Designing a minibinder for an SCP2 domain protein

The target was an SCP2 sterol-binding domain-containing protein from Aquidulcibacter sp.

Target sequence: MAYRRNTIASVPFASLEWGKALMERLNLNTAYARLAATWQGAVLFQDTETCRFLWLDIYEGKCRDVAAWTSTGDPATRDAPFVFRARTAVWRRLCEGTLHPTTALATRQLKVTGNMLQVMRYAQATVAMVKSAQEVSTSWT

Starting binder sequence: MSKKDLEEFLLSVAKAVGNFEEMFESMGDFLLEYFEEKGITDEEEQQEFAEELFELWEAYEDEDLAEYYKEIAKQ

Computed backbone of the complex, before any changes:
């Protein structure tokens, strides 16, 4: 049922609405559930240009909660053992499928703070999460 | 952890995968197998190995790394 507009609505990258859309897609993604079945730890995503922060409560293949905010500082409002940082163009290429997430990590276009062993062990889960993100109708402005 | 151990590990991954992009995707599975085979059970030692491995990985261009380990594997 679509009463709002002639076009499909898009939501700003890393907004609360975007994070909720990702959570919905991710919790339906059976490949992600399998690949991330043993992952424990919240993940914080930062777009360094828009100063947007998106926090996902990731636990054993599920996203249980989402928070989003804007700030010019480090993410001090929520604890996250894993922080992923990138410029808007990098996030856009990941979401559009023109940059592979493991390439972005290896070339430091996507910077990570946290346990690198866990990041490497769950590289395939990261790929699956990005595929879910690609299903979200995203606005880049 | 020695640079030789890191390079031996990367050689084994390169021989098994043969494709640079797929090496990083498979790295986690190969790390777990390596730690099991070598009896490395200490979590801090495992994390240090993974961090040093990532630093070595970043030191190579995509094509240079694949070519380097393919040549070493022939010897």
């Amino acid at each position: 049922m679509a009463y709002r507009r002639n076009t499909i609505a898009s939501v700003p990258f890393a907004s609360l609405e975007w994070g909720k859309a990702l959570m919905e897609r991710l919790n339906l993604n059976t490949a992600y559930a399998r690949l991330a079945a043993t992952w424990q730890g919240a993940v914080l995503f930062q777009d360094t240009e828009t100063c947007r922060f998106l926090w996902l409560d990731i636990y054993e293949g599920k996203c249980r909660d989402v928070a989003a905010w804007t700030s010019t500082g480090d993410p001090a409002t929520r604890d996250a053992p894993f922080v992923f940082r990138a410029r808007t163009a990098v996030w856009r290429r990941l979401c559009e499928g023109t940059l592979h997430p493991t390439t972005a990590l290896a070339t430091r276009q996507l910077k990570v703070t946290g346990n690198m062993l866990q990041v490497m062990r769950y590289a395939q889960a990261t790929v699956a999460m990005v595929k879910s993100a690609q299903e979200v109708s995203t606005s880049w402005t | 952890m020695s640079k030789k151990d890191l390079e031996e590990f990367l050689l084994s991954v390169a021989k098994a995968v043969g494709n640079f992009e797929e090496m990083f995707e498979s790295m986690g599975d190969f790390l777990l197998e390596y730690f099991e085979e070598k009896g490395i059970t200490d979590e801090e030692e495992q994390q240090e190995f993974a961090e040093e491995l990532f630093e070595l990985w970043e030191a190579y261009e995509d094509e240079d790394l694949a070519e380097y380990y393919k040549e070493i594997a022939k010897q």

All structures and binding effects described here were predicted, and none was measured.

Round 1 made the swap Q47N, shortening an amide side chain in the binder's third helix. The starting design had no reliable placement on the target, so Q47 had no assignable partners. The swap was computed to be neutral. The binder remained unplaced, and the starting design stayed the incumbent, the best design so far.

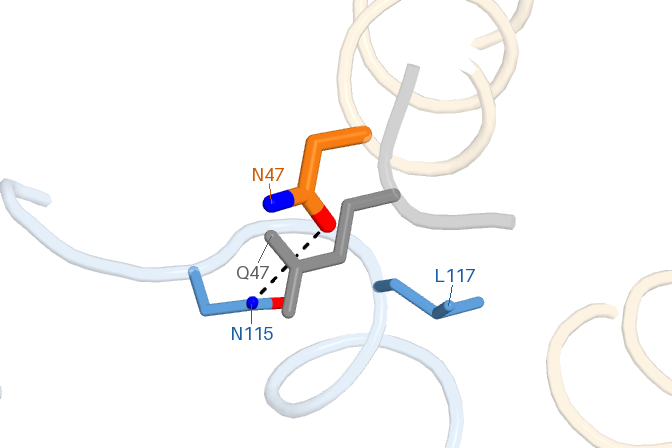
Q47N near target N115 and L117, with the old side chain in gray, the new one in orange and target residues in blue. Throughout, dashed lines are the polar contacts of just the one model drawn; only those that persist from model to model count as bonds in the text.

Round 2 tried A50K+E51V at two third-helix positions with no known contacts. The pair was computed to be unfavorable and was dropped. It made this stretch more positive, but without a trustworthy complex the cause was unclear.

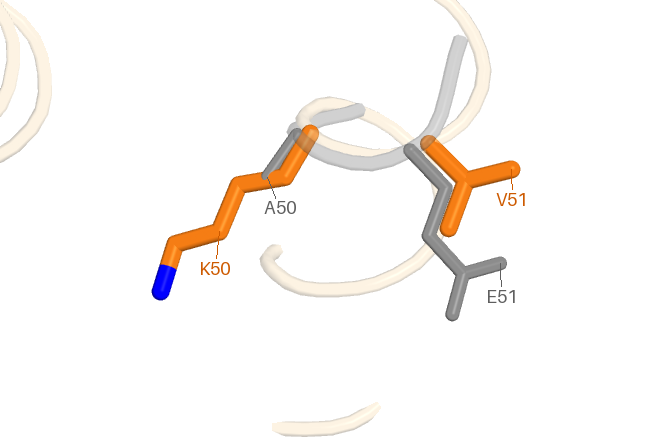
A50K+E51V, with the old binder laid onto the new pose and no target residue near enough to draw.

In round 3, L32A+Q46N trimmed side chains in the second and third helices, again with no partners established. The computed result was about even. No dependable binding mode emerged, and neither swap was kept.

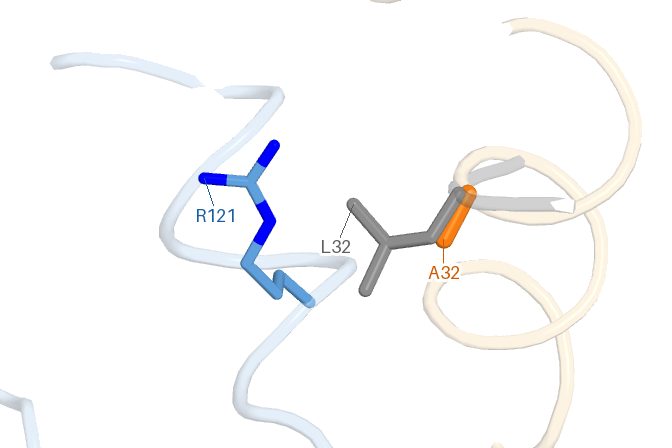
L32A beside target R121.

Round 4 used E25F to replace a second-helix acid, its contacts still undefined, with an aromatic ring. This made little computed difference and was set aside. Extra hydrophobic surface here did not settle the binder.

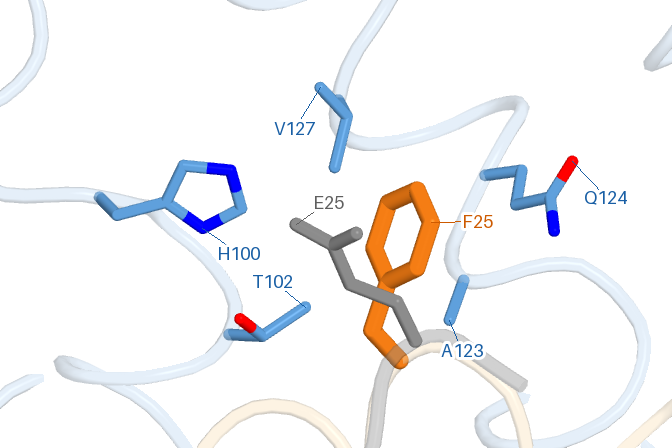
E25F among target H100, T102, A123, Q124 and V127.

Round 5 brought E58Q, turning a third-helix acid with no assigned partners into an amide. It was computed to be strongly favorable and gave a new incumbent. The binder now had a defined position, with Q58 hydrogen bonding to the backbone of target L105 and resting against target A106 and R108. Glutamine can donate a hydrogen bond to a backbone carbonyl, which charged glutamate cannot, and that may explain the large effect.

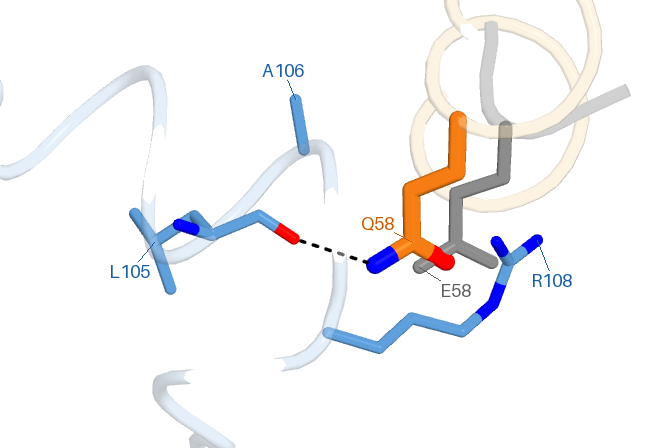
E58Q with target L105, A106 and R108.

Round 6 combined F35L+Q46L. Binder F35, in the second helix, lay against target L117, which binder Q46 only grazed. The computed effect was unfavorable, and the incumbent stood. Binder L35 held no consistent contact and L46 remained marginal, suggesting that leucine fell short of the ring's reach, though either swap could have been responsible.

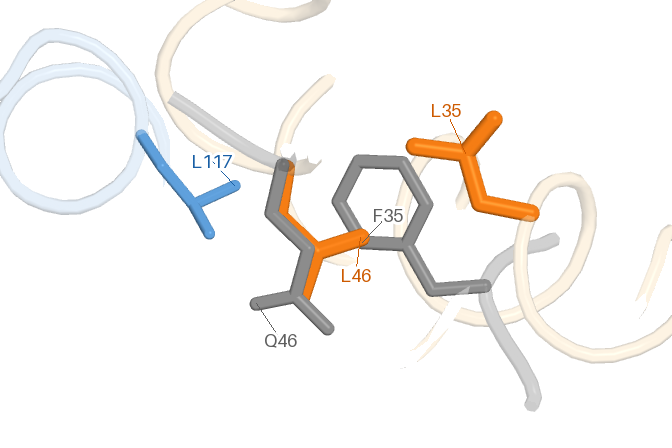
F35L+Q46L near target L117.

Round 7 took Q46L alone, replacing the glutamine at the fringe of target L117. It was computed to be unfavorable and was discarded. L46 found no lasting partner, and binder F35 lost its contact with target L117. Q46L could therefore have accounted for the previous setback, perhaps by shifting how the helices sat together.

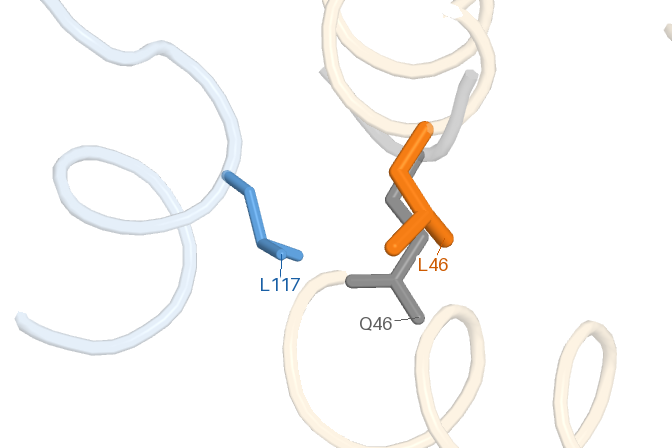
Q46L near target L117.

In round 8, F54Y added a hydroxyl to a third-helix ring nestled against target L105, M116 and M120. The swap was computed to be neutral and was not adopted. Y54 kept both methionines and traded target L105 for V112, apparently an even exchange of hydrophobic contacts.

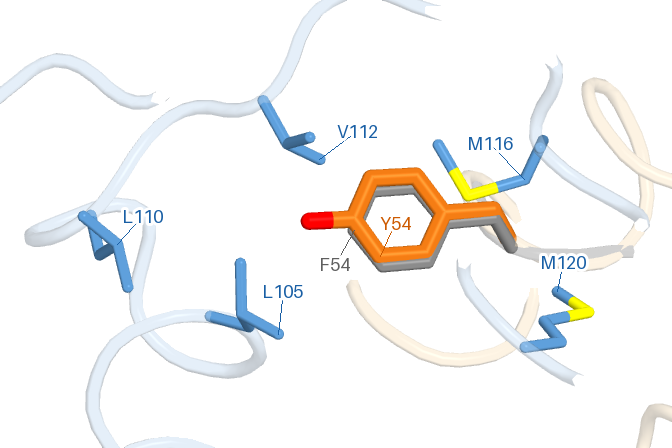
F54Y among target L105, L110, V112, M116 and M120.

Round 9 made F54A at the same ring, which touched target L105, M116 and M120. The computed outcome was strongly unfavorable, so F54 stayed. The alanine variant could no longer be placed reliably, probably because a methyl group could not cover that hydrophobic patch.

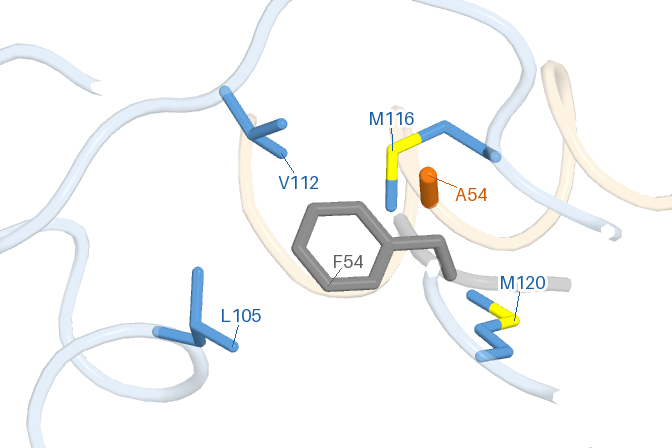
F54A with target L105, V112, M116 and M120.

Round 10 paired S26N+F54Y. Binder S26, in the second helix, had no regular partner, while F54 met target L105, M116 and M120. Together the swaps were computed to be favorable, and both entered the incumbent. N26 brushed target Q124, and Y54 again lay against target V112, M116 and M120. Since F54Y alone had been neutral, N26 seemed to help, at least alongside tyrosine, although its faint contact hardly explained why.

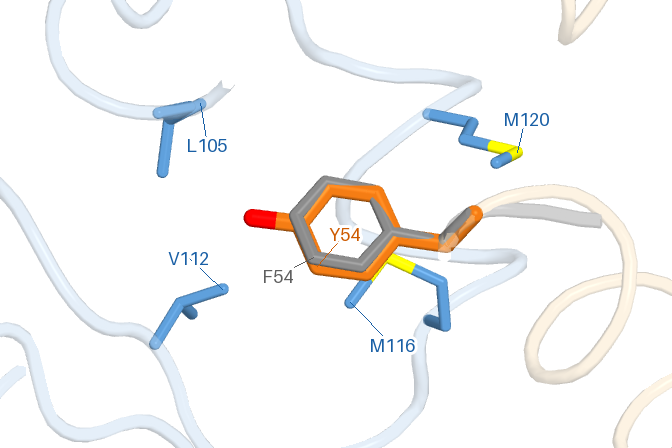
The F54Y half of the pair, with target L105, V112, M116 and M120.

Round 11 introduced Q58E+E61D in the third helix. Binder Q58 bonded to the backbone of target L105 and touched A106 and R108, while binder E61 leaned on target A106 and T107. The pair was computed to be strongly unfavorable and was rejected. E58 formed a salt bridge with target R108 but lacked the backbone bond, D61 disengaged, and binder A50, L53 and Y54 lost hydrophobic contacts. Read with round 5, this suggested that the salt bridge could not replace the amide's hydrogen bond, though the shorter D61 may also have cost something.

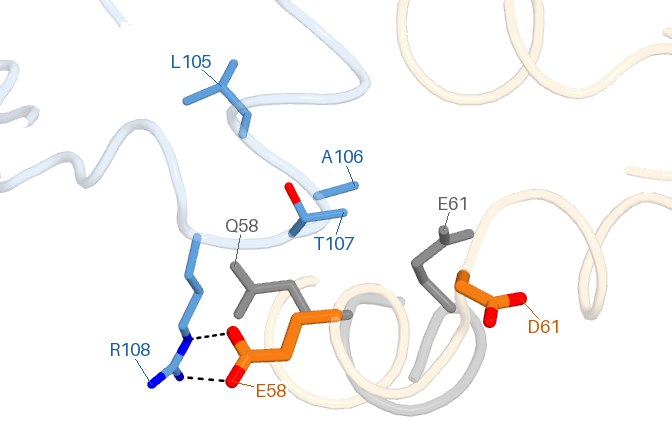
Q58E+E61D beside target L105, A106, T107 and R108.

Round 12 applied M27N to a second-helix methionine that rested on target M120. Its computed effect was strongly unfavorable, leaving the incumbent in place. The variant had no credible docking position. A short polar amide was probably a poor substitute for a flexible hydrophobic chain against the target's methionine.

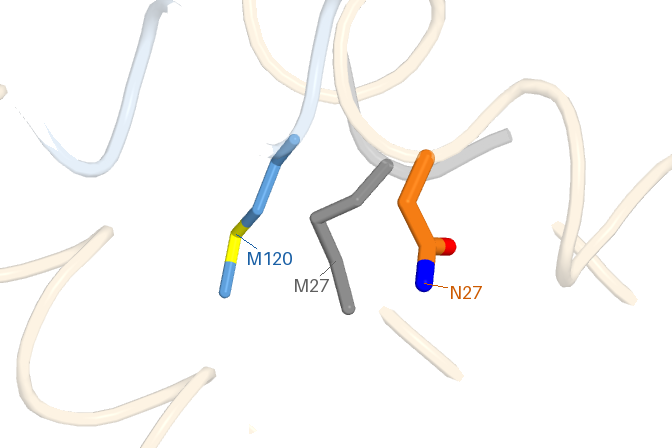
M27N beside target M120.

In round 13, L53I+W57F altered the third helix, where binder L53 touched target M120 and binder W57 spanned target T102, L105 and A106. The combination was computed to be unfavorable and was not kept. I53 lost steady contact, and F57 reached only target A106. Binder A50 parted from target M116, binder L31 met target M120 as binder Y54 left it, and the bond to the target's L105 backbone passed from binder Q58 to Y54. The smaller ring, the different branching of isoleucine, or both may have reseated the interface.

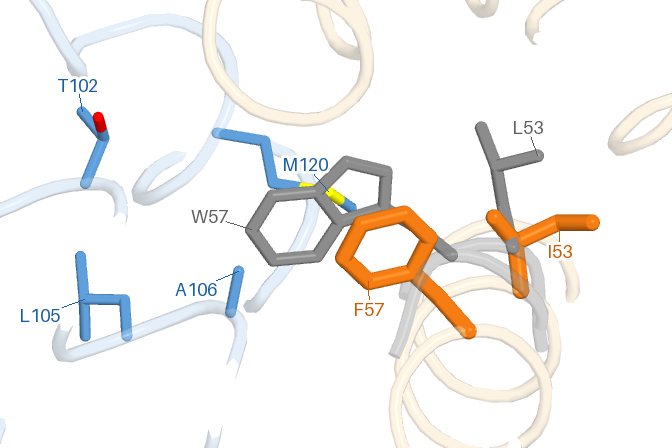
L53I+W57F with target T102, L105, A106 and M120.

Round 14 tested E51L+Y54M. Binder E51 skimmed target G114 and M116, and binder Y54 sat against target V112, M116 and M120. The result was computed to be strongly unfavorable, and both swaps were dropped. The binding position became uncertain. Loss of the flat ring was a plausible cause given F54A, but a contribution from E51L could not be excluded.

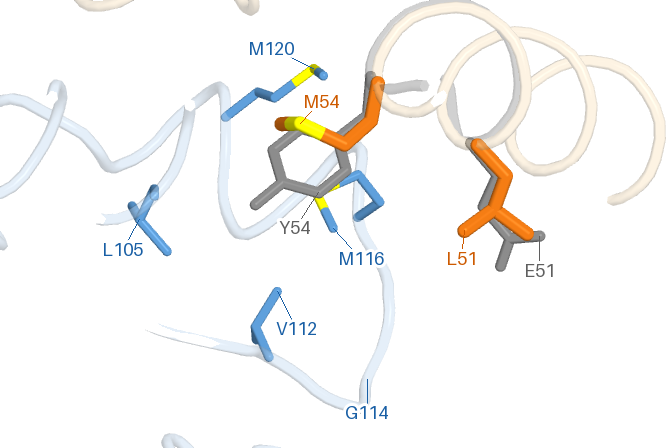
E51L+Y54M among target L105, V112, G114, M116 and M120.

Round 15 made F24V+Y54W. Binder F24, in the second helix, contacted target T102, L105, M120 and A123, while binder Y54 covered target V112, M116 and M120. This pair was computed to be strongly unfavorable, and the incumbent held. No convincing complex remained. Valine may have left a hollow, or tryptophan may have been too bulky, but neither swap was tried alone.

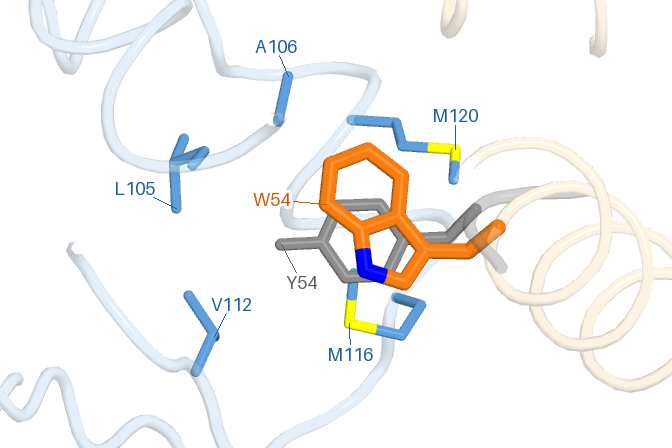
Y54W with target L105, A106, V112, M116 and M120.

Round 16 turned to E21H, at a second-helix glutamate that hydrogen bonded to target T103. The swap was computed to be favorable and joined the incumbent. H21 kept a bond to T103, added a backbone hydrogen bond with target T102, and lay against target T103 and A106. Elsewhere, binder F24 gained target V119 and binder Q47 gained target L117, while binder L31, L32 and F35 drew back from target L117 and R121. Histidine probably suited this site by combining hydrogen bonding with a flat packing surface.

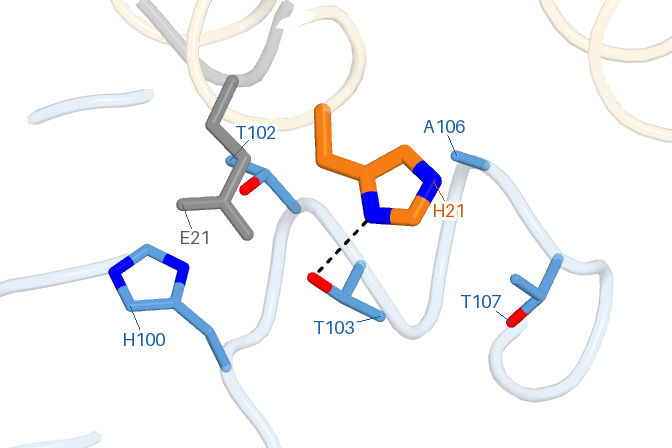
E21H among target H100, T102, T103, A106 and T107.

Round 17 tried F35Y+A59L. Binder F35 now only brushed target L117, and third-helix A59 was just within reach of target R108. The computed change was strongly unfavorable, so neither was retained. Binder Y35 and L31 engaged target L117, and binder L32 met target R121, but binder H21 lost its bond to target T103 and its packing there and on A106. The gains apparently did not repay the losses around H21, and the responsible swap was unclear.

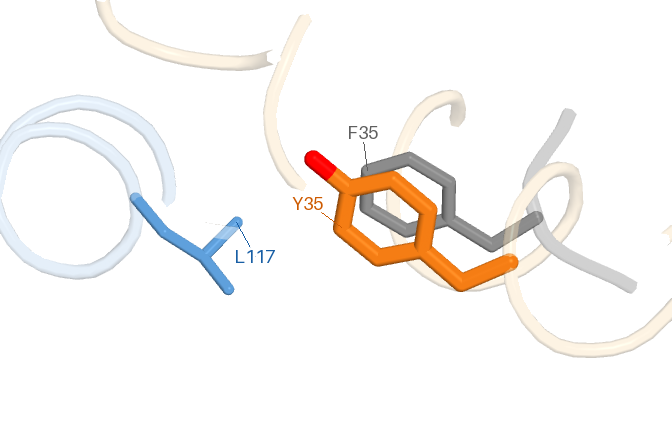
F35Y next to target L117.

In round 18, D62V replaced a third-helix aspartate that lay against target R108 and formed a salt bridge with it. It was computed to be strongly unfavorable and was rejected. V62 made no persistent contact. Binder L32 and F35 regained partners, but H21 lost its backbone bond and its packing. The charge pair likely helped hold the binder in an orientation that served H21 as well.

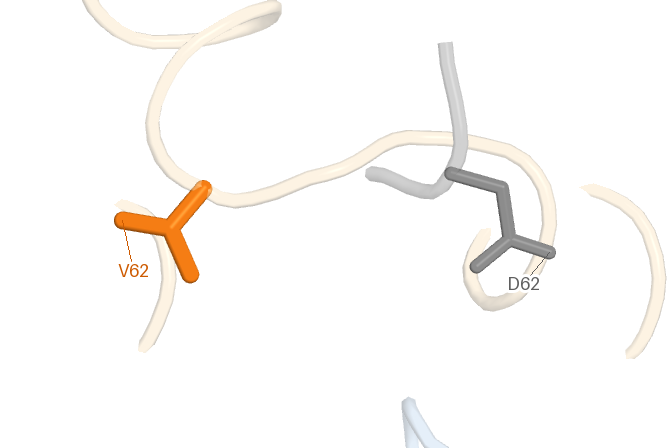
D62V, with the old binder superimposed on the new pose and no target residue close enough to show.

Round 19 made E51D, shortening a third-helix acid that lightly touched target M116. The swap was computed to be neutral, and the incumbent was unchanged. D51 kept the charge and the glancing contact, so side-chain length seemed to matter little here.

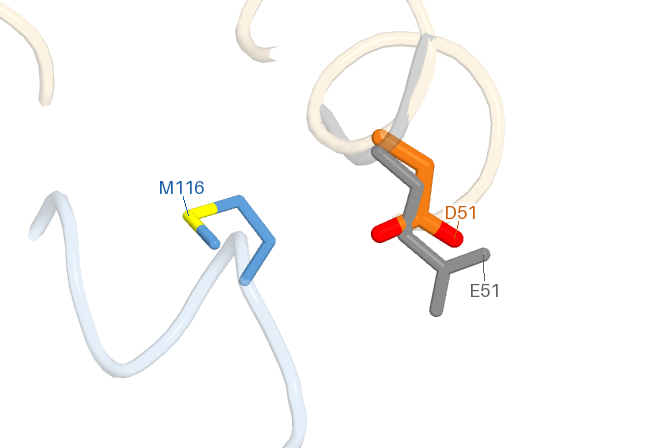
E51D near target M116.

The best design overall carried E21H+S26N+F54Y+E58Q. It was computed to be far more favorable than the start, with a confidently predicted interface.

Final binder sequence: MSKKDLEEFLLSVAKAVGNFHEMFENMGDFLLEYFEEKGITDEEEQQEFAEELYELWQAYEDEDLAEYYKEIAKQ

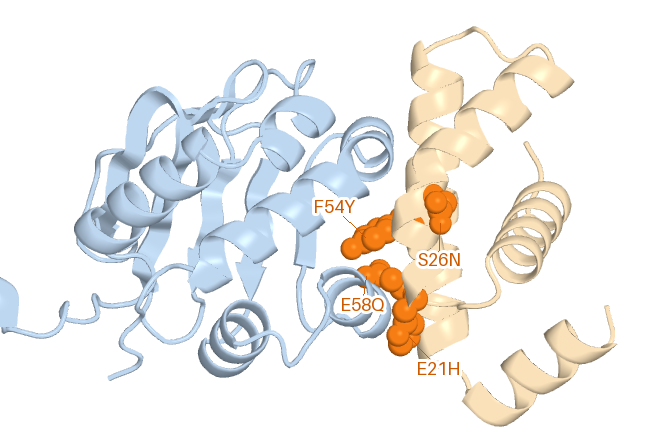
The whole final complex, with the target in pale blue, the binder in pale orange and side chains that differ from the start as orange spheres.

Against this target, the predictions favored a pair of helices covering the hydrophobic surface around target L105, V112, M116 and M120. Binder F24, M27, A50, L53, Y54 and W57 supplied that cover. Single swaps supported phenylalanine or tyrosine at position 54 and methionine over a short polar residue at 27. The case for large aromatics at 24 and 57 and leucine at 53 rested on their contacts and on paired swaps.

Beside that patch, the predictions favored specific polar partners: histidine at binder position 21 for target T102 and T103, glutamine at 58 for the target's L105 backbone, and aspartate at 62 for target R108. Binder E25, Q47 and E61 completed the interface, with E25 hydrogen bonding to target H100, and binder N26 appeared helpful for unclear reasons. The predictions argued against removing the ring at binder position 54, placing an acid at 58, replacing the acid at 62 with valine, putting leucine at 46, or gaining contact near target L117 and R121 at the expense of the binder's hold on T102 and T103.